# Mutating a nanobody against a PIN domain-containing protein

Target, a PIN domain-containing protein: MSDNVFIDSNIALYLLDTDAEKSAKALNLIKQHPIISTQVVLEVVNICLKKFKFSKADAYLNARLLMNTCTVRLIDETTLTSAFDVSLRYQLSHWDSLIIAAALQNNCTVLYSEDLQHLQIIENHLTILNPFL

Starting nanobody, numbered sequentially along the chain: QVQLVESGGGLVQAGGSLRLSCAASESIDKFNGVGWFRQAPGPEREFVATILKLLEFTYYRNSVKGRFTISRDNAKNTVYLQMNNMKPEDTAVYYCAASDSLHFTDPNRYQYWGQGTQVTVSS

Predicted structure:
């Protein structure tokens, strides 16, 4: 039985990519209503604006589509404090640690990410998976 | 390759209705989005409506919201634009377009285009 699943922004952005195989895998994951944080939403908006050169209107529409499909969770002081501990313990950037902390805070057992270490286990609870391997 | 064919254009009086059809030569599930654009006299094609494969999400230009409805029929490989309460400013050539990726309003992001169908709304 599946548990709570968290998706990193790099997975969600494959919906915009021309790589048909990765885009299809990302679509299948997102259709299952995974958890994302407000950080993931903001990162998607930023990439839409800066890399893909979307208008603000289209970038925000992509963000709204993502929010309507996924379960969105807030970053709060507890998330930040947990991220500081994760960053120091695992020698990760504060941005990556904040993704991990949000996943832990929401009782996720899987975090899908292309950029983090595949099969790494965090706090004996969260497994990081690259879905493209 | 992919062909899109619009039909249903014509002359209608203000307040009337028309339904446009866009028939695709391949399954419309191949595209992430199918939309309608229009071009009145002048250089710019303007966005009218789009429907996405994901959740069949729809989005409309503000000036047509509540009057126009986009829908799709996967069995017929067809996208429809139902245009109600039409106004003279809706007069334009209407184009069906399809995209391989998630795009809404930018015509330059759509790869496949139909030939267009004329819609004229008389006062």
């Amino acid at each position: 039985m599946s548990d709570n699943v968290f998706i990193d922004s790099n997975i969600a952005l494959y919906l915009l990519d021309t790589d048909a195989e990765k885009s299809a895998k990302a679509l299948n994951l997102i259709k299952q209503h995974p958890i994302i944080s407000t950080q993931v939403v903001l990162e998607v908006v930023n990439i839409c604006l800066k890399k893909f050169k979307f208008s603000k209107a289209d970038a925000y529409l992509n963000a709204r589509l993502l929010m309507n499909t996924c379960t969105v969770r807030l970053i709060d002081e507890t998330t930040l404090t947990s991220a500081f501990d994760v960053s120091l313990r695992y020698q990760l950037s504060h941005w990556d640690s904040l993704i991990i902390a949000a996943a832990l805070q929401n009782n996720c057992t899987v975090l899908y990410s292309e950029d983090l270490q595949h099969l790494q286990i965090i706090e004996n609870h969260l497994t990081i998976l690259n879905p493209f391997l | 390759q992919v062909q899109l064919v619009e039909s249903g254009g014509g002359l209608v009086q203000a307040g009337g209705s028309l339904r446009l059809s866009c028939a695709a030569s391949e399954s419309i599930d191949k595209f992430n989005g199918v939309g309608w654009f229009r071009q009145a006299p002048g250089p710019e094609r303007e966005f009218v409506a789009t429907i996405l494969k994901l959740l069949e999400f729809t989005y409309y230009r503000n000036s047509v919201k509540g009057r126009f409805t986009i829908s799709r029929d996967n069995a017929k490989n067809t996208v429809y634009l139902q245009m109600n309460n039409m106004k003279p400013e809706d007069t334009a050539v209407y184009y069906c377009a399809a995209s391989d990726s998630l795009h809404f309003t930018d015509p330059n992001r759509y790869q496949y285009w139909g030939q267009g169908t004329q819609v004229t709304v008389s006062s």

All structures and binding outcomes here are predictions, with no experimental measurement behind them.

## Variant 1: p.Arg109Asp

Binder Arg109, in CDR3, hydrogen-bonds to the backbone of target Phe52 and Lys53 and rests against target Phe54. With aspartate in its place, computed binding goes down sharply.

No reliable pose emerges. A short, negative side chain probably can neither reach that backbone nor donate hydrogen bonds as arginine does. The starting design remains the parent.

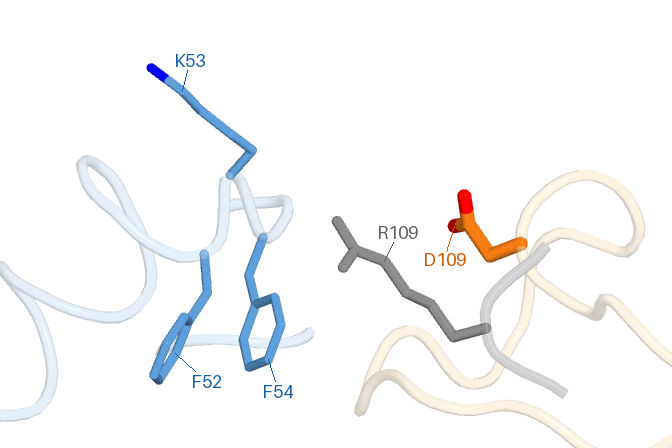
Binder p.Arg109Asp beside target Phe52, Lys53 and Phe54, with the old side chain gray, the new one orange and target residues blue. Dashes in these pictures mark polar contacts in a single prediction; a bond that most other predictions lack is treated as absent in the text.

## Variant 2: p.Leu55Phe

In CDR2, binder Leu55 only grazes target Thr69. Changing it to phenylalanine leaves computed binding about level.

The ring reaches target Lys31, His33 and Thr69, but covering these polar residues with a hydrophobic group may be worth little. The mutation is not kept.

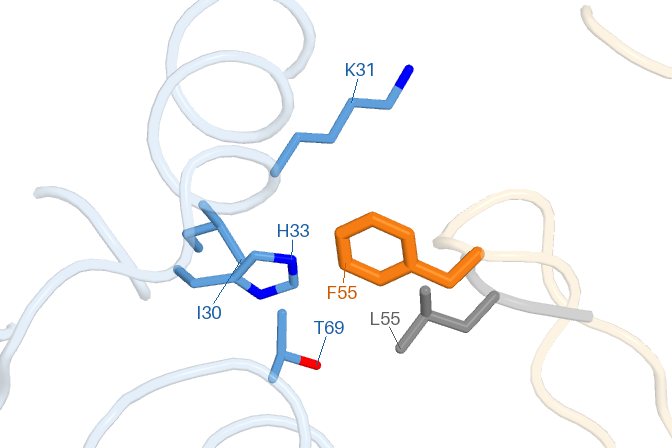
Binder p.Leu55Phe with target Ile30, Lys31, His33 and Thr69.

## Variant 3: p.Phe104Trp

Binder Phe104, in CDR3, lies against Leu61 and Asn62 on a target helix. Computed binding goes up when it becomes tryptophan.

The larger ring touches target Asp58, Leu61 and Leu65, and the residue hydrogen-bonds to Asn62. Binder Phe57 also gains contact with target Asn68, and binder Thr105 settles against target Asp58. Broader coverage and the hydrogen bond plausibly help in this setting. This variant becomes the parent.

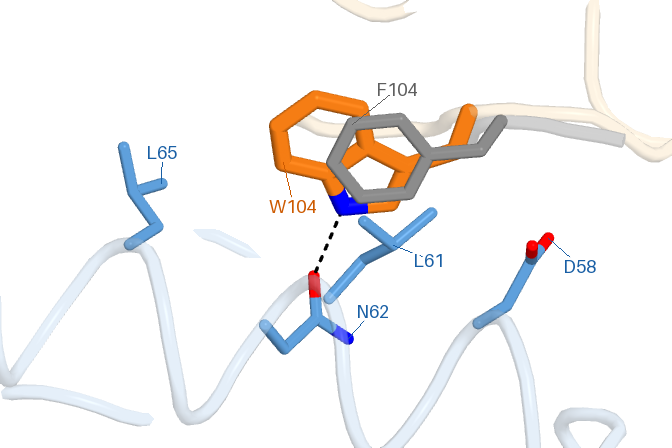
Binder p.Phe104Trp with target Asp58, Leu61, Asn62 and Leu65.

## Variant 4: p.His103Phe, p.Thr105Ser and p.Asp106Tyr

Three CDR3 residues change together. In the parent, His103 touches target Phe54, Thr105 hydrogen-bonds to target Asp58 through both backbone and side chain, and Asp106 brushes that same aspartate. Computed binding goes down steeply.

The complex cannot be modelled with confidence. Disturbed bonding around target Asp58 is one possible cause, though no single mutation can be blamed. All three are dropped.

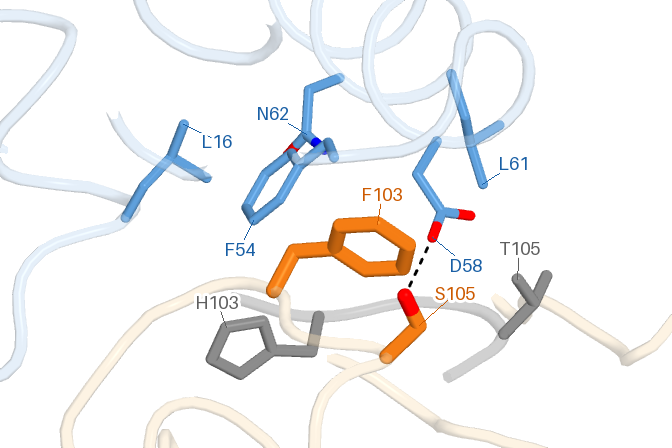
Binder p.His103Phe and p.Thr105Ser with target Leu16, Phe54, Asp58, Leu61 and Asn62.

## Variant 5: p.Leu102Tyr

Binder Leu102, in CDR3, sits among target Leu15, Leu16 and Leu65, sharing a backbone-to-backbone hydrogen bond with Leu15. With tyrosine here, computed binding is essentially unchanged.

The pose shifts. Tyr102 still touches target Leu15 and Leu16, trades Leu65 for Phe54 and Asn62, and now bonds through its backbone to Asn62. CDR2 gains contacts, while others disappear, including a hydrogen bond from binder Asn32 to target Ser23. Gains and losses seem to cancel, and the parent stays.

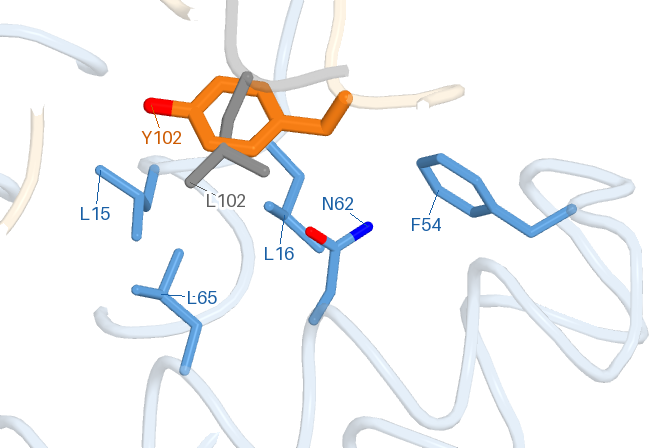
Binder p.Leu102Tyr with target Leu15, Leu16, Phe54, Asn62 and Leu65.

## Variant 6: p.Arg109Ala

Alanine replaces the binder arginine that bonds to the backbone of target Phe52 and Lys53 and leans on Phe54. Computed binding goes down.

Ala109 makes no lasting contact, and the binder shifts, separating its Leu52 from target Leu65 and its Phe57 from target Asn68. Since a neutral replacement also costs binding in the model, the arginine itself probably helps hold this pose. Arg109 stays.

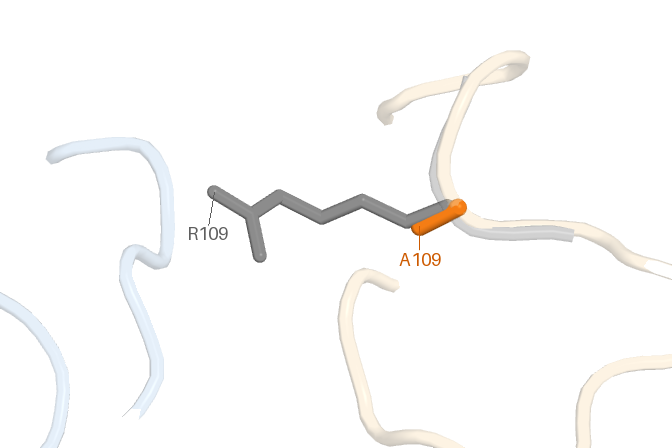
Binder p.Arg109Ala, with the old binder laid onto the new pose and no target residue close enough to draw.

## Variant 7: p.Phe57Leu, p.Tyr59Gly and p.Leu102Gly

In CDR2, binder Phe57 covers target Leu65 and Asn68, and binder Tyr59 meets target Leu61. In CDR3, Leu102 nestles among target Leu15, Leu16 and Leu65. When all three shrink, computed binding goes down by a wide margin.

No dependable pose is found. Lost hydrophobic surface and the flexibility of glycine are likely causes, but the individual effects cannot be separated. The parent is retained.

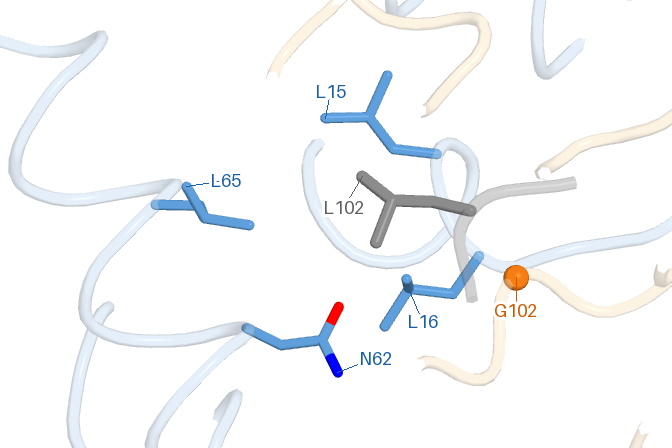
Binder p.Leu102Gly with target Leu15, Leu16, Asn62 and Leu65.

## Variant 8: p.Thr105Arg

Binder Thr105 sits against target Asp58, hydrogen-bonding to it through backbone and hydroxyl. On substituting arginine, computed binding goes down heavily.

There is no trustworthy pose to inspect. Although arginine complements aspartate in charge, it may be too long and bulky for the close approach that threonine allows. Thr105 is kept.

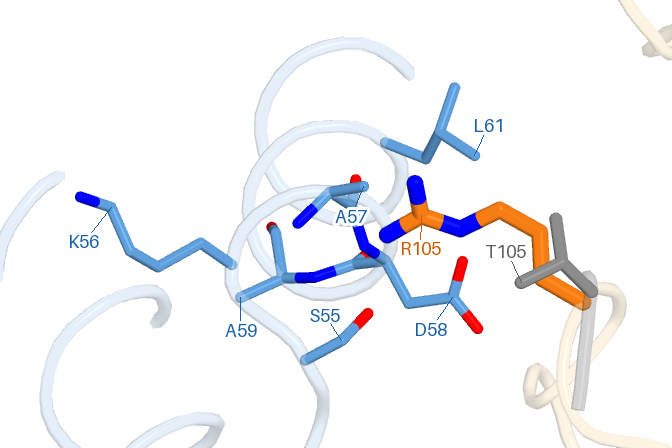
Binder p.Thr105Arg laid onto the parent's pose, with target Ser55, Lys56, Ala57, Asp58, Ala59 and Leu61.

## Variant 9: p.Leu52Val, p.Leu55Asp and p.Leu102Tyr

Three binder leucines change. In CDR2, Leu52 touches target Leu65, while Leu55 skims target His33 and Thr69. In CDR3, Leu102 contacts target Leu15, Leu16 and Leu65. Computed binding goes up markedly.

Val52 keeps the contact with target Leu65, and Asp55 hydrogen-bonds to target Thr69. Tyr102 spans target Leu15, Leu16, Phe54, Asn62 and Leu65, with a backbone hydrogen bond to Asn62. The backbone of binder Trp104 now bonds to target Asp58. Binder Phe57 reaches target Arg64, although binder Lys65 also brings a like charge near that arginine.

The tyrosine made little difference alone, so the gain presumably needs one or both CDR2 mutations, perhaps in combination with it. Giving target Thr69 a polar partner is a plausible contribution. All three mutations pass into the new parent.

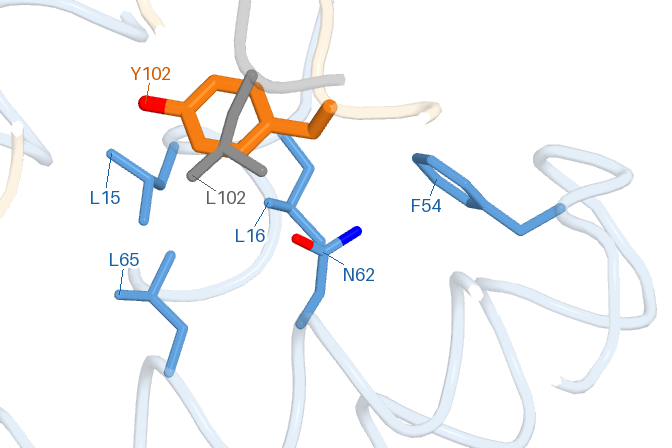
Binder p.Leu102Tyr among target Leu15, Leu16, Phe54, Asn62 and Leu65.

## Variant 10: p.Val34Ile

Binder Val34, in CDR1, has no consistent contact with the target. Computed binding holds steady with isoleucine.

Ile34 does not engage the target either, so the extra carbon is apparently tolerated without adding anything. The parent keeps valine.

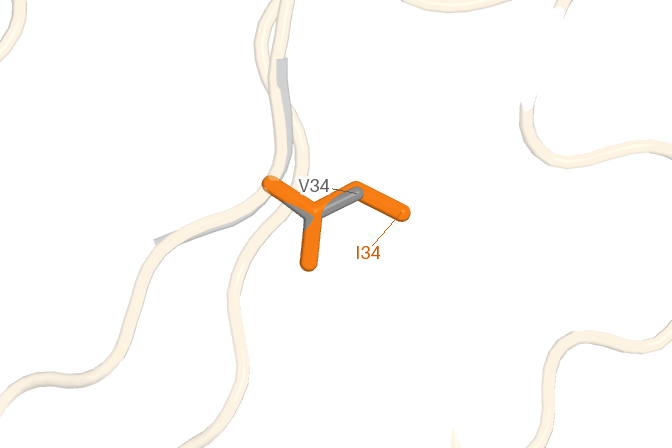
Binder p.Val34Ile, with no target residue near enough to draw.

## Variant 11: p.His103Tyr

Binder His103 rests against Phe54 in a target loop. With tyrosine at this CDR3 position, computed binding goes down.

Tyr103 still touches target Phe54, but binder Tyr102 no longer does, and binder Phe57 loses target Arg64. New contacts, including a hydrogen bond from binder Ser101 to the backbone of target Leu16, seem not to compensate. The larger ring may crowd its neighbour away from Phe54. His103 stays.

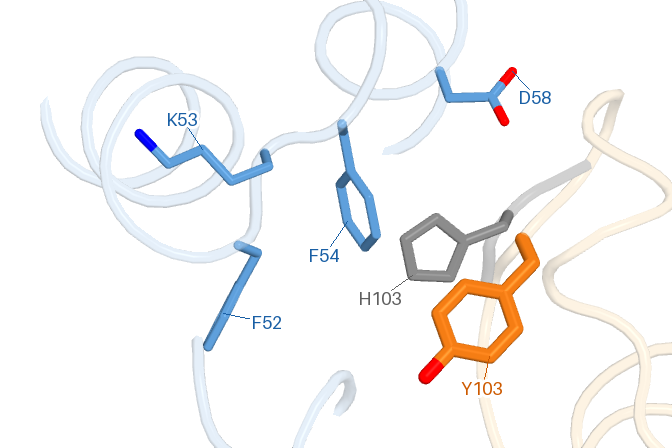
Binder p.His103Tyr with target Phe52, Lys53, Phe54 and Asp58.

## Variant 12: p.Trp104Phe

Binder Trp104 now touches target Leu61, hydrogen-bonds to Asn62 and bonds through its backbone to Asp58. When the original phenylalanine returns, computed binding goes up.

Phe104 keeps the interactions with target Leu61 and Asp58 but lacks the bond to Asn62. Binder Lys65 is no longer close to target Arg64, which may relieve repulsion. Tryptophan was favored earlier, so the preferred ring seems to depend on its surroundings: with binder Tyr102 engaging target Asn62 and Leu65, the larger one may no longer be useful. This variant becomes the parent.

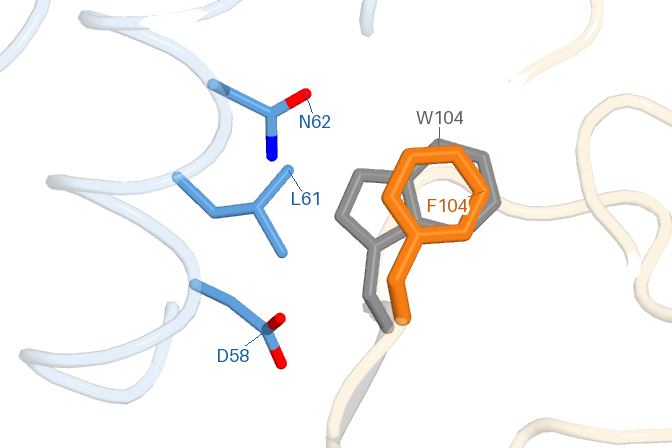
Binder p.Trp104Phe with target Asp58, Leu61 and Asn62.

## Variant 13: p.Tyr59Met

Methionine replaces binder Tyr59, the CDR2 residue lying against target Leu61. The result is that computed binding goes down.

Met59 retains target Leu61 and adds Arg64, so the contacts alone do not explain the drop. A rigid ring may suit this helix surface better than a flexible chain. The parent keeps Tyr59.

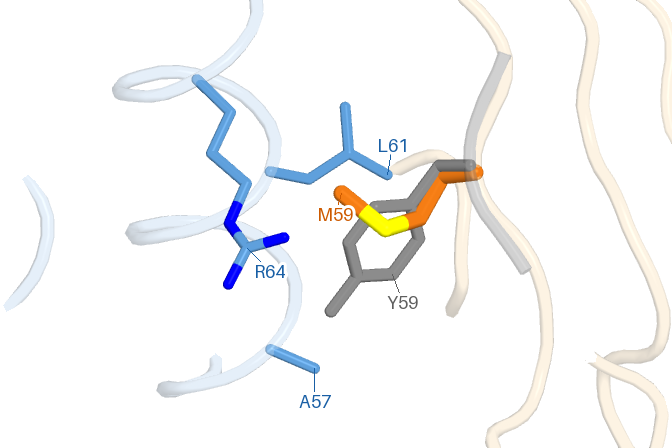
Binder p.Tyr59Met with target Ala57, Leu61 and Arg64.

## Variant 14: p.Phe104Ile

Binder Phe104 contacts target Leu61 and makes a backbone hydrogen bond to target Asp58. Computed binding goes down sharply with isoleucine.

Both interactions persist, leaving no obvious cause. Possibly a chain that branches close to the backbone fills this space less well than the flat rings of phenylalanine and tryptophan. Phe104 is retained.

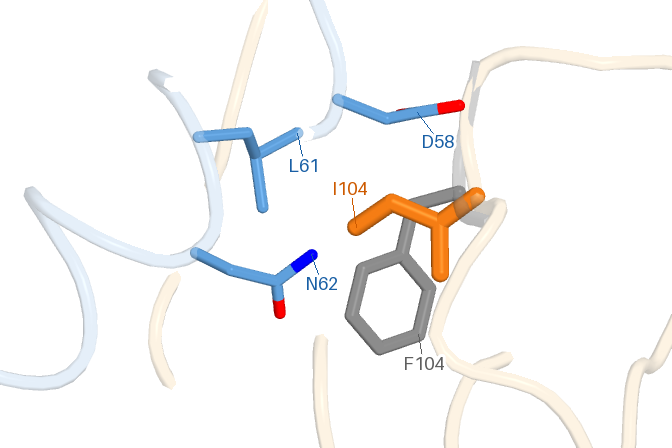
Binder p.Phe104Ile with target Asp58, Leu61 and Asn62.

## Variant 15: p.Asp100Gln

Binder Asp100 belongs to CDR3 but makes no persistent target contact. After the change to glutamine, computed binding stays about the same.

Gln100 finds no steady partner on the target either, suggesting that the negative charge here matters little. The mutation is not carried forward.

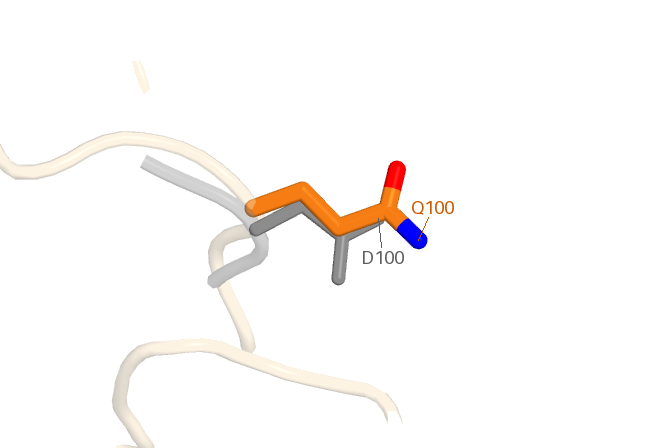
Binder p.Asp100Gln, with no target residue close enough to show.

## The resulting design

Variant 12 is the best overall. It differs from the start by p.Leu52Val, p.Leu55Asp and p.Leu102Tyr, with far better computed binding and a confidently predicted interface.

Its sequence: QVQLVESGGGLVQAGGSLRLSCAASESIDKFNGVGWFRQAPGPEREFVATIVKLDEFTYYRNSVKGRFTISRDNAKNTVYLQMNNMKPEDTAVYYCAASDSYHFTDPNRYQYWGQGTQVTVSS

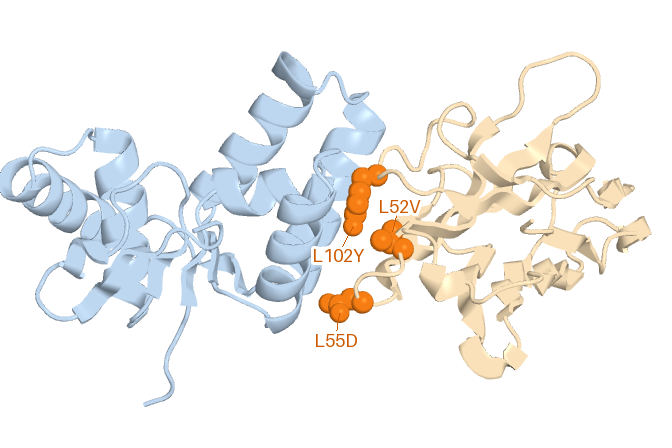
The whole final complex, with the target pale blue, the binder pale orange and side chains that differ from the start as orange spheres.

## What this target wants from a binder

The predictions favor hydrophobic cover over target Leu15, Leu16, Leu27, Leu61 and Leu65, supplied by binder Val52, Leu54, Phe57, Tyr59, Tyr102 and Phe104. Aromatic rings are preferred at binder positions 59 and 104, with the best size at 104 depending on the surrounding design.

They also favor short-range polar contacts: binder Thr105 and the backbone of residue 104 with target Asp58, the backbone of binder Tyr102 with target Asn62, and binder Asp55 with target Thr69. Val52, Asp55 and Tyr102 are supported only as a set. Beside target Phe54, histidine suits binder position 103 better than tyrosine. Binder Arg109 is worth keeping because both replacements lower computed binding in earlier parents, although it is not among the final design's main contacts.

The predictions argue against arginine at binder position 105, isoleucine at 104, methionine at 59, and shrinking 57, 59 and 102 together. The mutations tried at 34 and 100, which lack steady target contact, offer no predicted gain.